# Designing a minibinder against the methyltransferase RsmD

Our target is RsmD from Gemmatimonadota, the enzyme that methylates guanine 966 of 16S ribosomal RNA. The site is a helix and its neighbouring loops, where nonpolar patches lie beside acidic side chains.

Here is the target: MRIIAGAWRGRTISAPPNEVVRPTADRAREAWMSMLHHELPDARVVDLFAGSGSLGLEALSRGAESCDFVELSSSALKSLRDNAAKLGAGARATIHRADALEFVQGKGPDTWDLAFADPPYNLGLGAQLATLWLEQPFSRILSVEHHAEEEMPPASDRRSWGTTGVSIYRQPSSSRSGER

And here is our starting binder, 93 residues long: HNFRAEAEEGLREVDRIEGPEFRPLREMLKYILRYALKLREEGLATERAGQLLQRLLARLRRQYRESEDRAQGERIERVFDFIERYLEEVFAQ

Modelled complex:
């Protein structure tokens, strides 16, 4: 697996050999990052189901200011730490051993500019996270990968590629949050 | 309780809310009904999930409480009341 673009373009990262969550196909991941390319420079990012860190590390490579990585699996955390060290992420990467849904509790709408989520399929975690975000936003933008046919809360933007879908949630323009 | 039949009744009631300005509301209310039913049928209708959906419903009610059309406002309020009761029943245990 490799970083597609940015400062670490072409660098190889590794995943745990027994990881059941499949990475987004390269084409879908490139398209996903392209949907958000205006948002990535200088962004404060959270990668809520970090795995080996592919999404968060790609975001840092593309100019994000910082990334919080949230992962609960010990083997994934080891791969994540090794990959971040290999790329020299340094203080830009902060790694948390935590459950993603618990981690975002109590966070306000400006805690992060962009939240990524690529949860394991068939557990409803993506819909649950998006529903939580809609009730109490914990970021300016939430982007969730899910199965292309999964019922998700209504999103600001939704795209699919084969069996992979992505839904993006943006805070609505309000009288105090400003205009779009 | 036939939770599926009740959800389908709710979906029909949501569709009776008129006007393009209410399309986002209709879509969100349909999602709430379908998601609650899915959780119940899969054995995942936890107290926490129910509280989350009730809070989302309450936020939507506040966002759409002002309507110039009295008949539409009464229709919308009846739909909110229906869904609130449906959620209470789905997540009651």
């Amino acid at each position: 697996m490799r970083i597609i673009a940015g400062a670490w373009r072409g660098r190889t990262i590794s995943a745990p050999p027994n990881e059941v969550v499949r990475p987004t196909a390269d084409r879908a991941r490139e398209a996903w990052m392209s949907m958000l390319h205006h948002e990535l420079p200088d962004a404060r990012v959270v990668d809520l189901f970090a795995g080996s860190g592919s999404l968060g590390l790609e975001a840092l490579s593309r100019g994000a200011e910082s990334c919080d990585f949230v992962e609960l699996s010990s083997s994934a955390l080891k791969s994540l730490r090794d990959n971040a060290a290999k790329l020299g992420a340094g203080a830009r990467a902060t790694i948390h051993r935590a459950d993603a849904l618990e981690f975002v509790q109590g966070k306000g709408p400006d805690t992060w500019d962009l939240a990524f989520a690529d949860p394991p399929y068939n557990l409803g975690l993506g819909a649950q996270l998006a529903t939580l975000w809609l009730e109490q936003p914990f970021s300016r933008i939430l982007s969730v990968e899910h199965h292309a046919e999964e019922e998700m809360p209504p999103a600001s933007d939704r795209r699919s590629w084969g069996t992979t879908g992505v839904s993006i949630y943006r805070q609505p323009s309000s009288s105090r949050s400003g205009e779009r | 309780h036939n939770f599926r039949a009740e959800a389908e009744e709710g979906l029909r009631e949501v569709d009776r809310i008129e006007g393009p300005e209410f399309r986002p509301l209709r879509e969100m209310l349909k999602y709430i009904l379908r998601y609650a039913l899915k959780l119940r049928e899969e054995g995942l209708a936890t107290e926490r999930a129910g509280q989350l959906l009730q809070r989302l419903l309450a936020r939507l009610r506040r966002q759409y409480r002002e309507s110039e059309d009295r008949a539409q406002g009464e229709r919308i309020e009846r739909v909110f009341d229906f869904i609130e009761r449906y959620l209470e029943e789905v997540f009651a245990q």

Every structure and outcome we will see is a computed prediction, untested by experiment.

From the binder's helix 2, Glu27, Met28 and Tyr31 meet the target loop running from Glu151 to Pro154, and Arg34 forms a salt bridge with Glu151. From helix 3, Leu52, Arg55, Leu56 and Arg59 face the target helix between Thr131 and Glu135. Throughout, residues numbered 99 or higher are the target's, and the rest are the binder's.

## Tyr31→Ser/Arg55→His

Should the binder carry Tyr31→Ser/Arg55→His, its predicted affinity falls sharply. Tyr31 hydrogen-bonds to the target's Thr131 and lies along the Glu151 to Pro154 loop, while Arg55 pairs with Glu135. The variant has no reliable placement on the target. We lose a ring and a positive charge together, so we cannot divide the blame, and we keep the starting design.

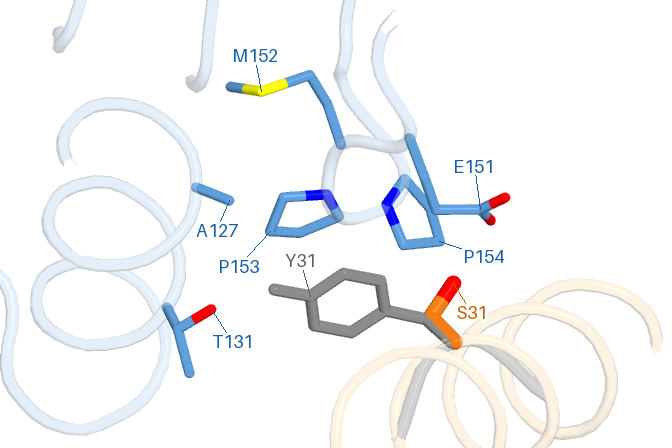
Tyr31→Ser, laid onto the earlier pose near Thr131 and Glu151 to Pro154, with the old side chain gray, the new one orange and target residues blue. The close-ups each come from a single predicted structure, whose polar contacts are dashed; only those that persist from model to model count as bonds in the text.

## Arg59→Asn

If Arg59→Asn is introduced, the predicted verdict for binding is essentially no change. From helix 3, arginine hydrogen-bonds to the target backbone at Leu134 and Glu135. Asparagine retains the bond to Glu135, so a shorter, neutral donor appears sufficient. With nothing gained, Arg59 stays.

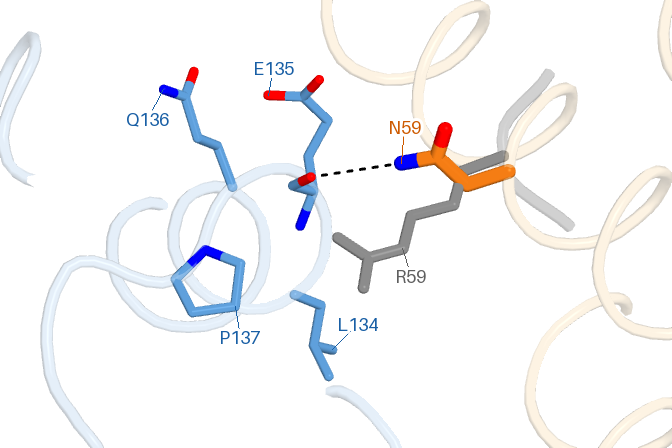
Arg59→Asn beside target Leu134, Glu135, Gln136 and Pro137.

## Tyr31→His

Set Tyr31→His against the best design so far, and the variant is at a large disadvantage in predicted binding. Where tyrosine spans the target's Thr131 and the loop, histidine yields no convincing complex. Its ring is smaller and more polar, and probably covers Met152, Pro153 and Pro154 poorly. We set it aside.

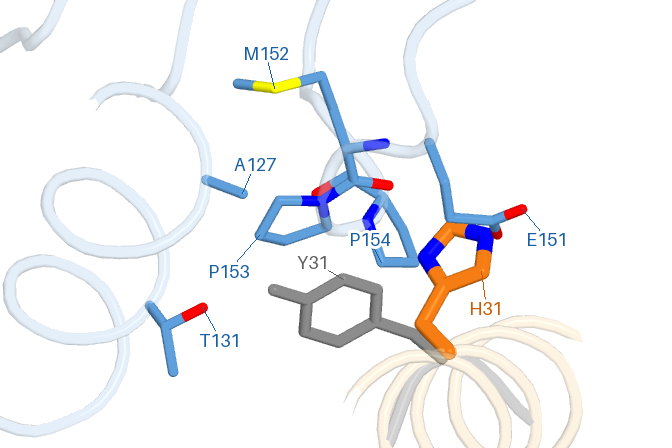
Tyr31→His, laid onto the earlier pose near target Thr131 and Glu151 to Pro154.

## Arg55→His

Should the binder carry Arg55→His alone, its expected affinity drops steeply. Arginine lies against the target's Glu135 and forms a salt bridge with it, whereas this variant cannot be placed with confidence. Histidine is shorter and mostly uncharged, so it likely cannot replace that pairing. Arg55 stays.

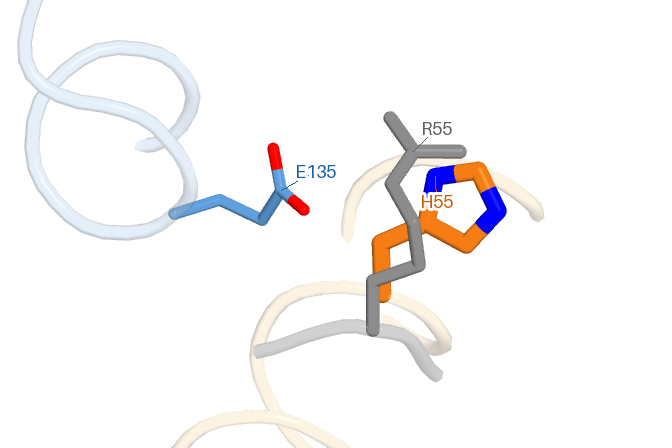
Arg55→His beside target Glu135.

## Tyr31→Trp

If Tyr31→Trp is introduced, the computed verdict for binding is improvement. Tryptophan gives up the hydrogen bond to the target's Thr131, but still covers the loop and bonds to its backbone at Glu151 and Met152. Elsewhere, binder Leu56 reaches Thr131, and Glu27 leaves Pro154. A broad, largely nonpolar ring seems to suit the loop's prolines. This becomes the best design so far.

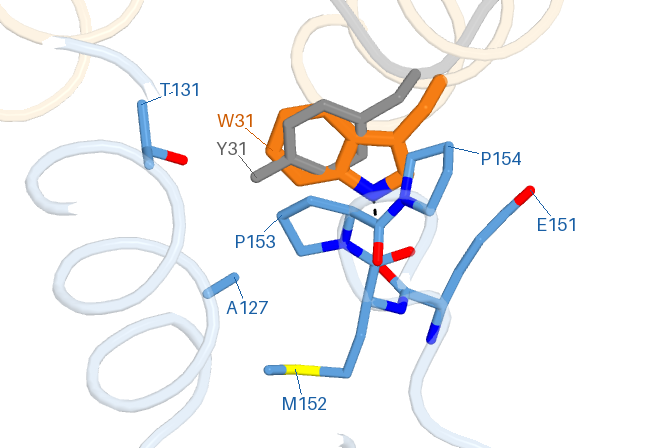
Tyr31→Trp among target Ala127, Thr131 and Glu151 to Pro154.

## Glu42→Leu/Leu56→Glu

Compare Glu42→Leu/Leu56→Glu with the best design so far, and modelled binding strongly favors the design we already have. Glu42, in helix 2, has no lasting target contact, but Leu56 nestles against the target's Thr131, Leu134 and Glu135. No dependable complex emerges for the variant. A new acid beside Glu135 is the natural suspect, though the pair cannot prove it. We keep neither substitution.

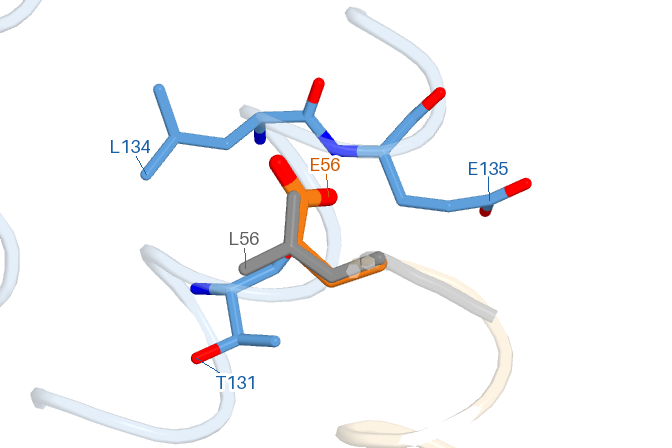
Leu56→Glu, laid onto the earlier pose near target Thr131, Leu134 and Glu135.

## Met28→Trp/Leu44→Tyr

Should the binder carry Met28→Trp/Leu44→Tyr, its predicted affinity falls a long way. Met28 rests against the target's Leu134 and Pro154, while Leu44, in a binder loop, makes no regular contact. The variant's position on the target is uncertain. Rigid tryptophan may crowd a space that flexible methionine fits, but the tyrosine could also contribute. Both are dropped.

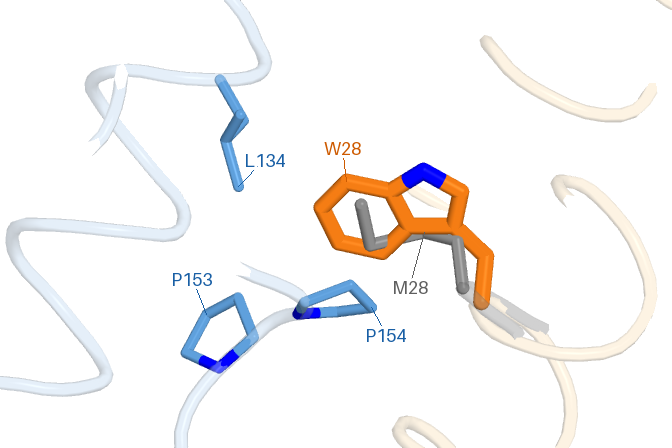
Met28→Trp near target Leu134, Pro153 and Pro154.

## Leu56→Asp

If Leu56→Asp is introduced, the predicted verdict for binding is severe impairment. Leucine's fit against the target's Thr131, Leu134 and Glu135 gives way to no credible bound arrangement. This time position 56 is isolated. Aspartate probably costs nonpolar contact while pushing negative charge toward Glu135, and it is also a poor helix former. Leu56 stays.

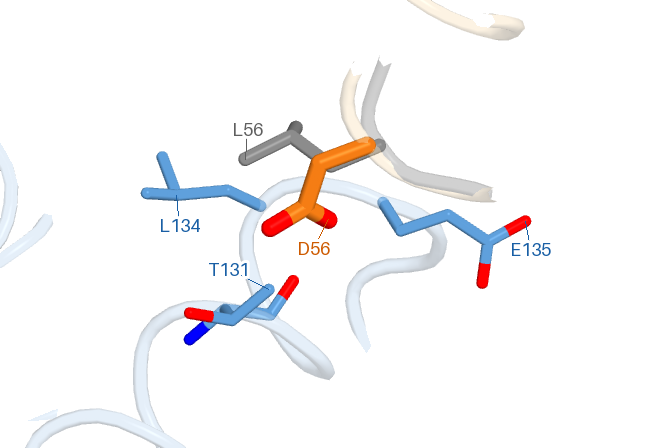
Leu56→Asp, laid onto the earlier pose near target Thr131, Leu134 and Glu135.

## Arg34→Lys/Glu42→Asp

Put Arg34→Lys/Glu42→Asp against the best design so far, and predicted binding is a tie. Both sit in helix 2. Arginine's salt bridge with the target's Glu151 becomes a glancing touch from lysine, and position 42 remains acidic and without steady contact. Either both substitutions matter little or their effects cancel. Neither goes forward.

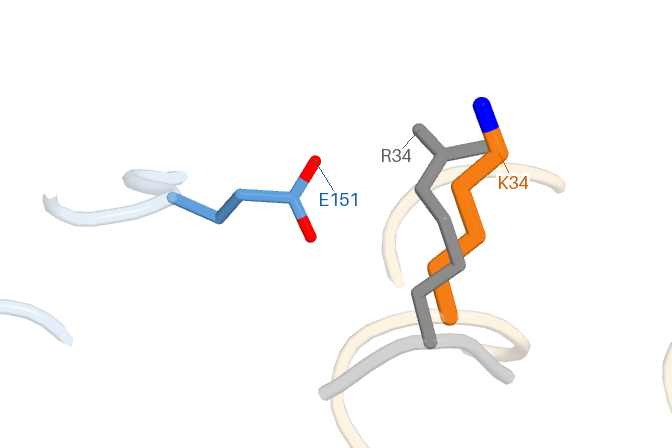
Arg34→Lys beside target Glu151.

## Arg34→Lys

Should the binder carry Arg34→Lys alone, its expected affinity holds steady. Again the salt bridge disappears, and lysine only grazes the target's Glu151. With no second substitution to compensate, we can infer that this bridge adds little, at least while a positive charge remains nearby. We retain Arg34.

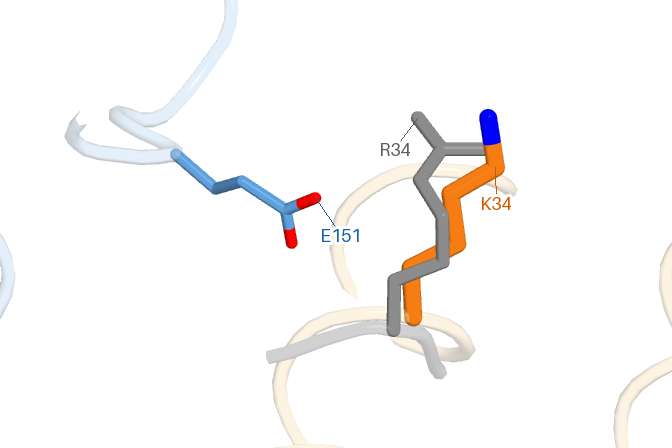
Arg34→Lys, as a single substitution, with target Glu151.

## Glu42→Lys

If Glu42→Lys is introduced, the modelled verdict for binding is improvement. Neither side chain holds a steady contact with the target, so direct contacts do not explain it. Reversing the charge might help at a distance from this acidic site, or it might act within the binder itself. We carry Lys42 forward alongside Trp31.

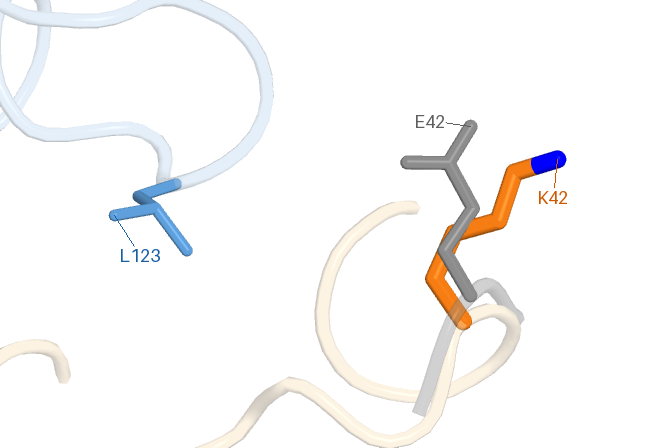
Glu42→Lys, shown with target Leu123.

## Arg48→Tyr/Arg55→Asn

Weigh Arg48→Tyr/Arg55→Asn against the best design so far, and the advantage in predicted binding goes to the existing design. In helix 3, Arg48 pairs with the target's Asp99 and leans on Leu101; tyrosine touches Leu101 and Gln128. Asn55 still meets Glu135, but without arginine's salt bridge. Although binder Arg59 gains a hydrogen bond to the backbone of Leu134, the lost charge pairs plausibly outweigh it. Both arginines stay.

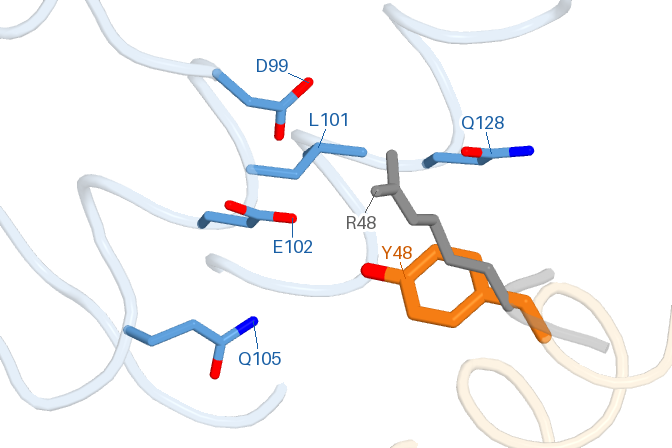
Arg48→Tyr among target Asp99, Leu101, Glu102, Gln105 and Gln128.

## Met28→Lys/Leu53→His

Should the binder carry Met28→Lys/Leu53→His, its computed affinity plunges. Met28 contacts the target's Leu134 and Pro154, and Leu53, in helix 3, just brushes Thr131. The variant finds no well-defined position. Lysine may bring charge onto a nonpolar patch, and histidine may disturb the binder's own packing. We cannot separate the two, and we discard both.

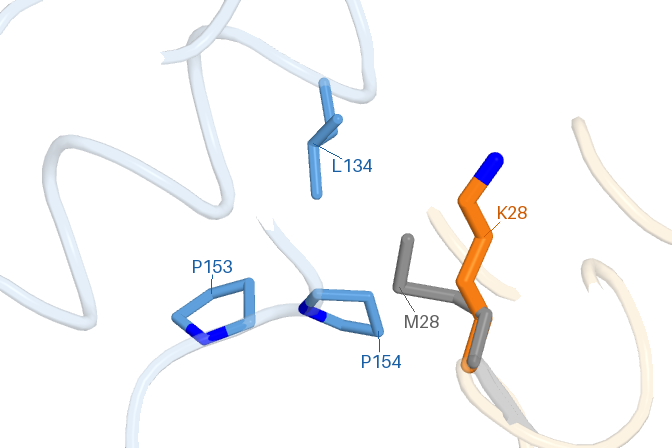
Met28→Lys near target Leu134, Pro153 and Pro154.

## Lys38→Asn/Leu56→Asn

If Lys38→Asn/Leu56→Asn is introduced, the predicted verdict for binding is heavy impairment. Position 38, in helix 2, has no persistent target contact either way. Asn56 keeps the target's Thr131 but loses Leu134 and Glu135. New contacts from binder Arg34 to Glu151, Tyr35 to the backbone of Gly124, and Arg59 to the backbone of Leu134 do not compensate. Even a neutral polar group may be unwelcome at 56, though this pair does not isolate it. Neither substitution is kept.

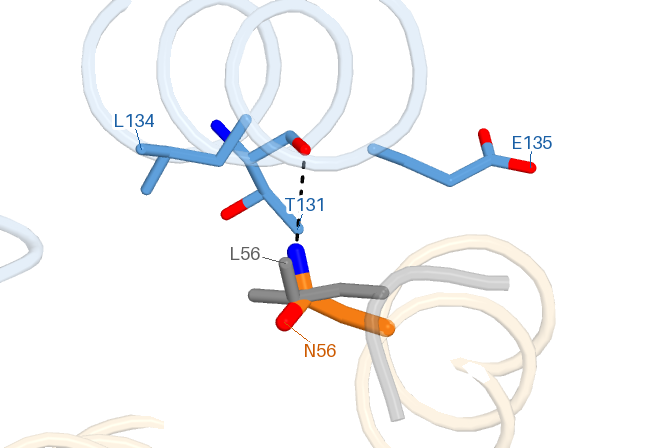
Leu56→Asn beside target Thr131, Leu134 and Glu135.

## Trp31→Phe/Tyr35→Phe

Set Trp31→Phe/Tyr35→Phe against the best design so far, and the variant has a large advantage in predicted binding. Phe31 loses tryptophan's hydrogen bond to the backbone of Glu151, but contacts the target's Ala127 as well as the loop. One turn along helix 2, Tyr35 rests only on Ala127, whereas Phe35 also meets Gly124 and Gln128.

Elsewhere, binder Arg34 settles against Glu151, Leu44 against Leu123, and Ala49 against Gln128. These plain nonpolar rings seem to let the surfaces fit more closely. We carry both forward and credit them as a pair.

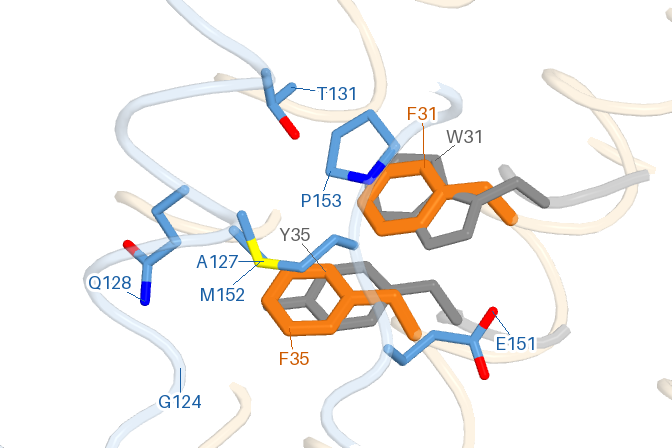
Trp31→Phe/Tyr35→Phe among target Gly124, Ala127, Gln128, Thr131 and Glu151 to Pro153.

## Phe31→Tyr

Should the binder carry Phe31→Tyr, its predicted affinity stays about level. Tyrosine keeps the loop contacts and hydrogen-bonds to the target's Thr131 and the backbone of Ala127. Those bonds may only repay the cost of taking its hydroxyl out of water. Since the original tyrosine does about as well here, Phe35 may account for much of the previous gain. We stay with Phe31.

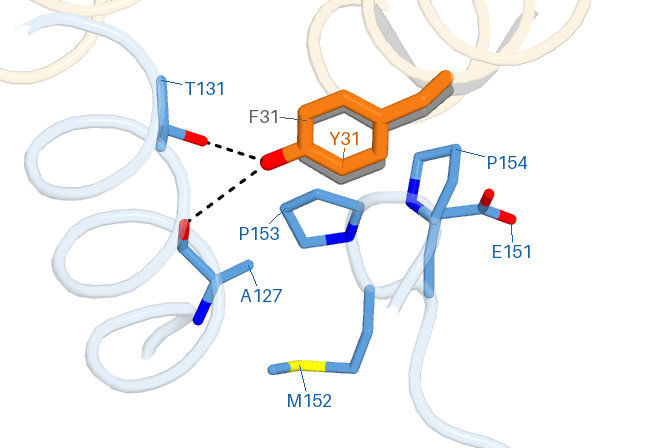
Phe31→Tyr among target Ala127, Thr131 and Glu151 to Pro154.

## Met28→Leu/Leu52→Ile

If Met28→Leu/Leu52→Ile is introduced, the computed verdict for binding is improvement. Leu28 keeps the target's Pro154 but lets go of Leu134. In helix 3, Ile52 adds Thr131 to leucine's contacts with Gln128 and Leu132, and Arg59 gains a hydrogen bond to the backbone of Glu135. Changing shape while staying nonpolar may refine the fit, though we cannot say which substitution is responsible. Both are kept.

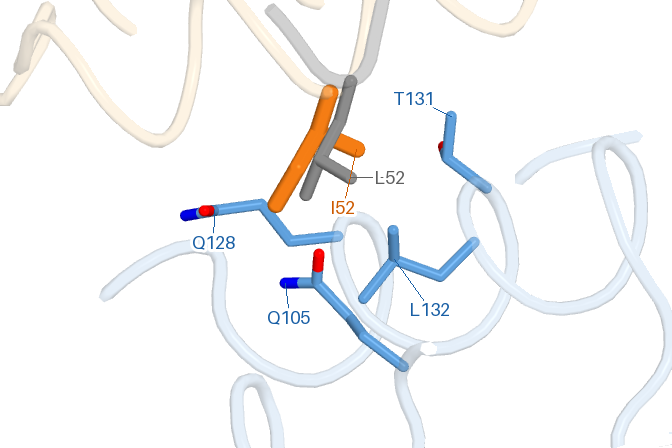
Leu52→Ile among target Gln105, Gln128, Thr131 and Leu132.

## What this target wants from a binder

Our best design overall carries Met28→Leu/Tyr31→Phe/Tyr35→Phe/Glu42→Lys/Leu52→Ile. It is predicted to bind far better than the starting design, through a confidently modelled interface.

Here is its sequence: HNFRAEAEEGLREVDRIEGPEFRPLRELLKFILRFALKLREKGLATERAGQILQRLLARLRRQYRESEDRAQGERIERVFDFIERYLEEVFAQ

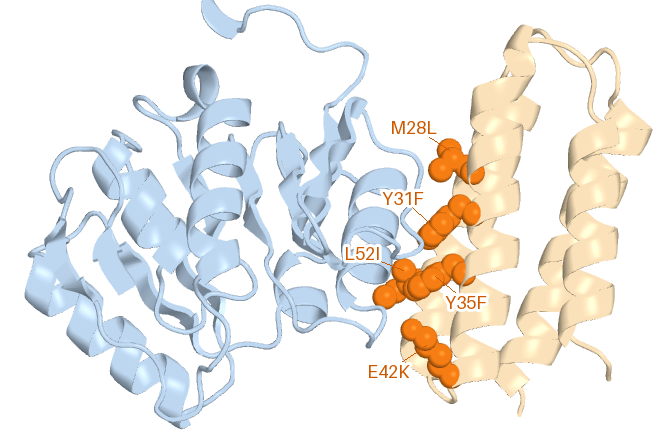
The final complex, with the target pale blue, the binder pale orange and side chains that differ from the start as orange spheres.

So what do the predictions favor? First, aromatic rings on helix 2. At binder position 31, phenylalanine, tyrosine or tryptophan can cover the target loop around Met152 and Pro153. At 35, they point to phenylalanine against Gly124, Ala127 and Gln128.

Second, they favor medium-sized nonpolar side chains beside those rings: Leu28 on Pro154, Ile52 on Gln128, Thr131 and Leu132, and Leu56 on Thr131, Leu134 and Glu135.

Third, they favor positive charge toward the target's acids. Arg55 pairs with Glu135 and hydrogen-bonds to Gln105, Arg48 pairs with Asp99 and Glu102, and Lys42 helps without steady contact. There is more freedom at 34 and 59, which tolerate lysine and asparagine respectively.

As for what to avoid, the clearest warnings are histidine at 31 or 55 and aspartate at 56. Paired substitutions also cast doubt on serine at 31, other polar residues at 56, bulk or charge at 28, and giving up the arginines at 48 and 55 together. Extra hydrogen bonds are no guarantee of progress: the predictions favor a close nonpolar fit, bordered by arginines that reach the target's acids.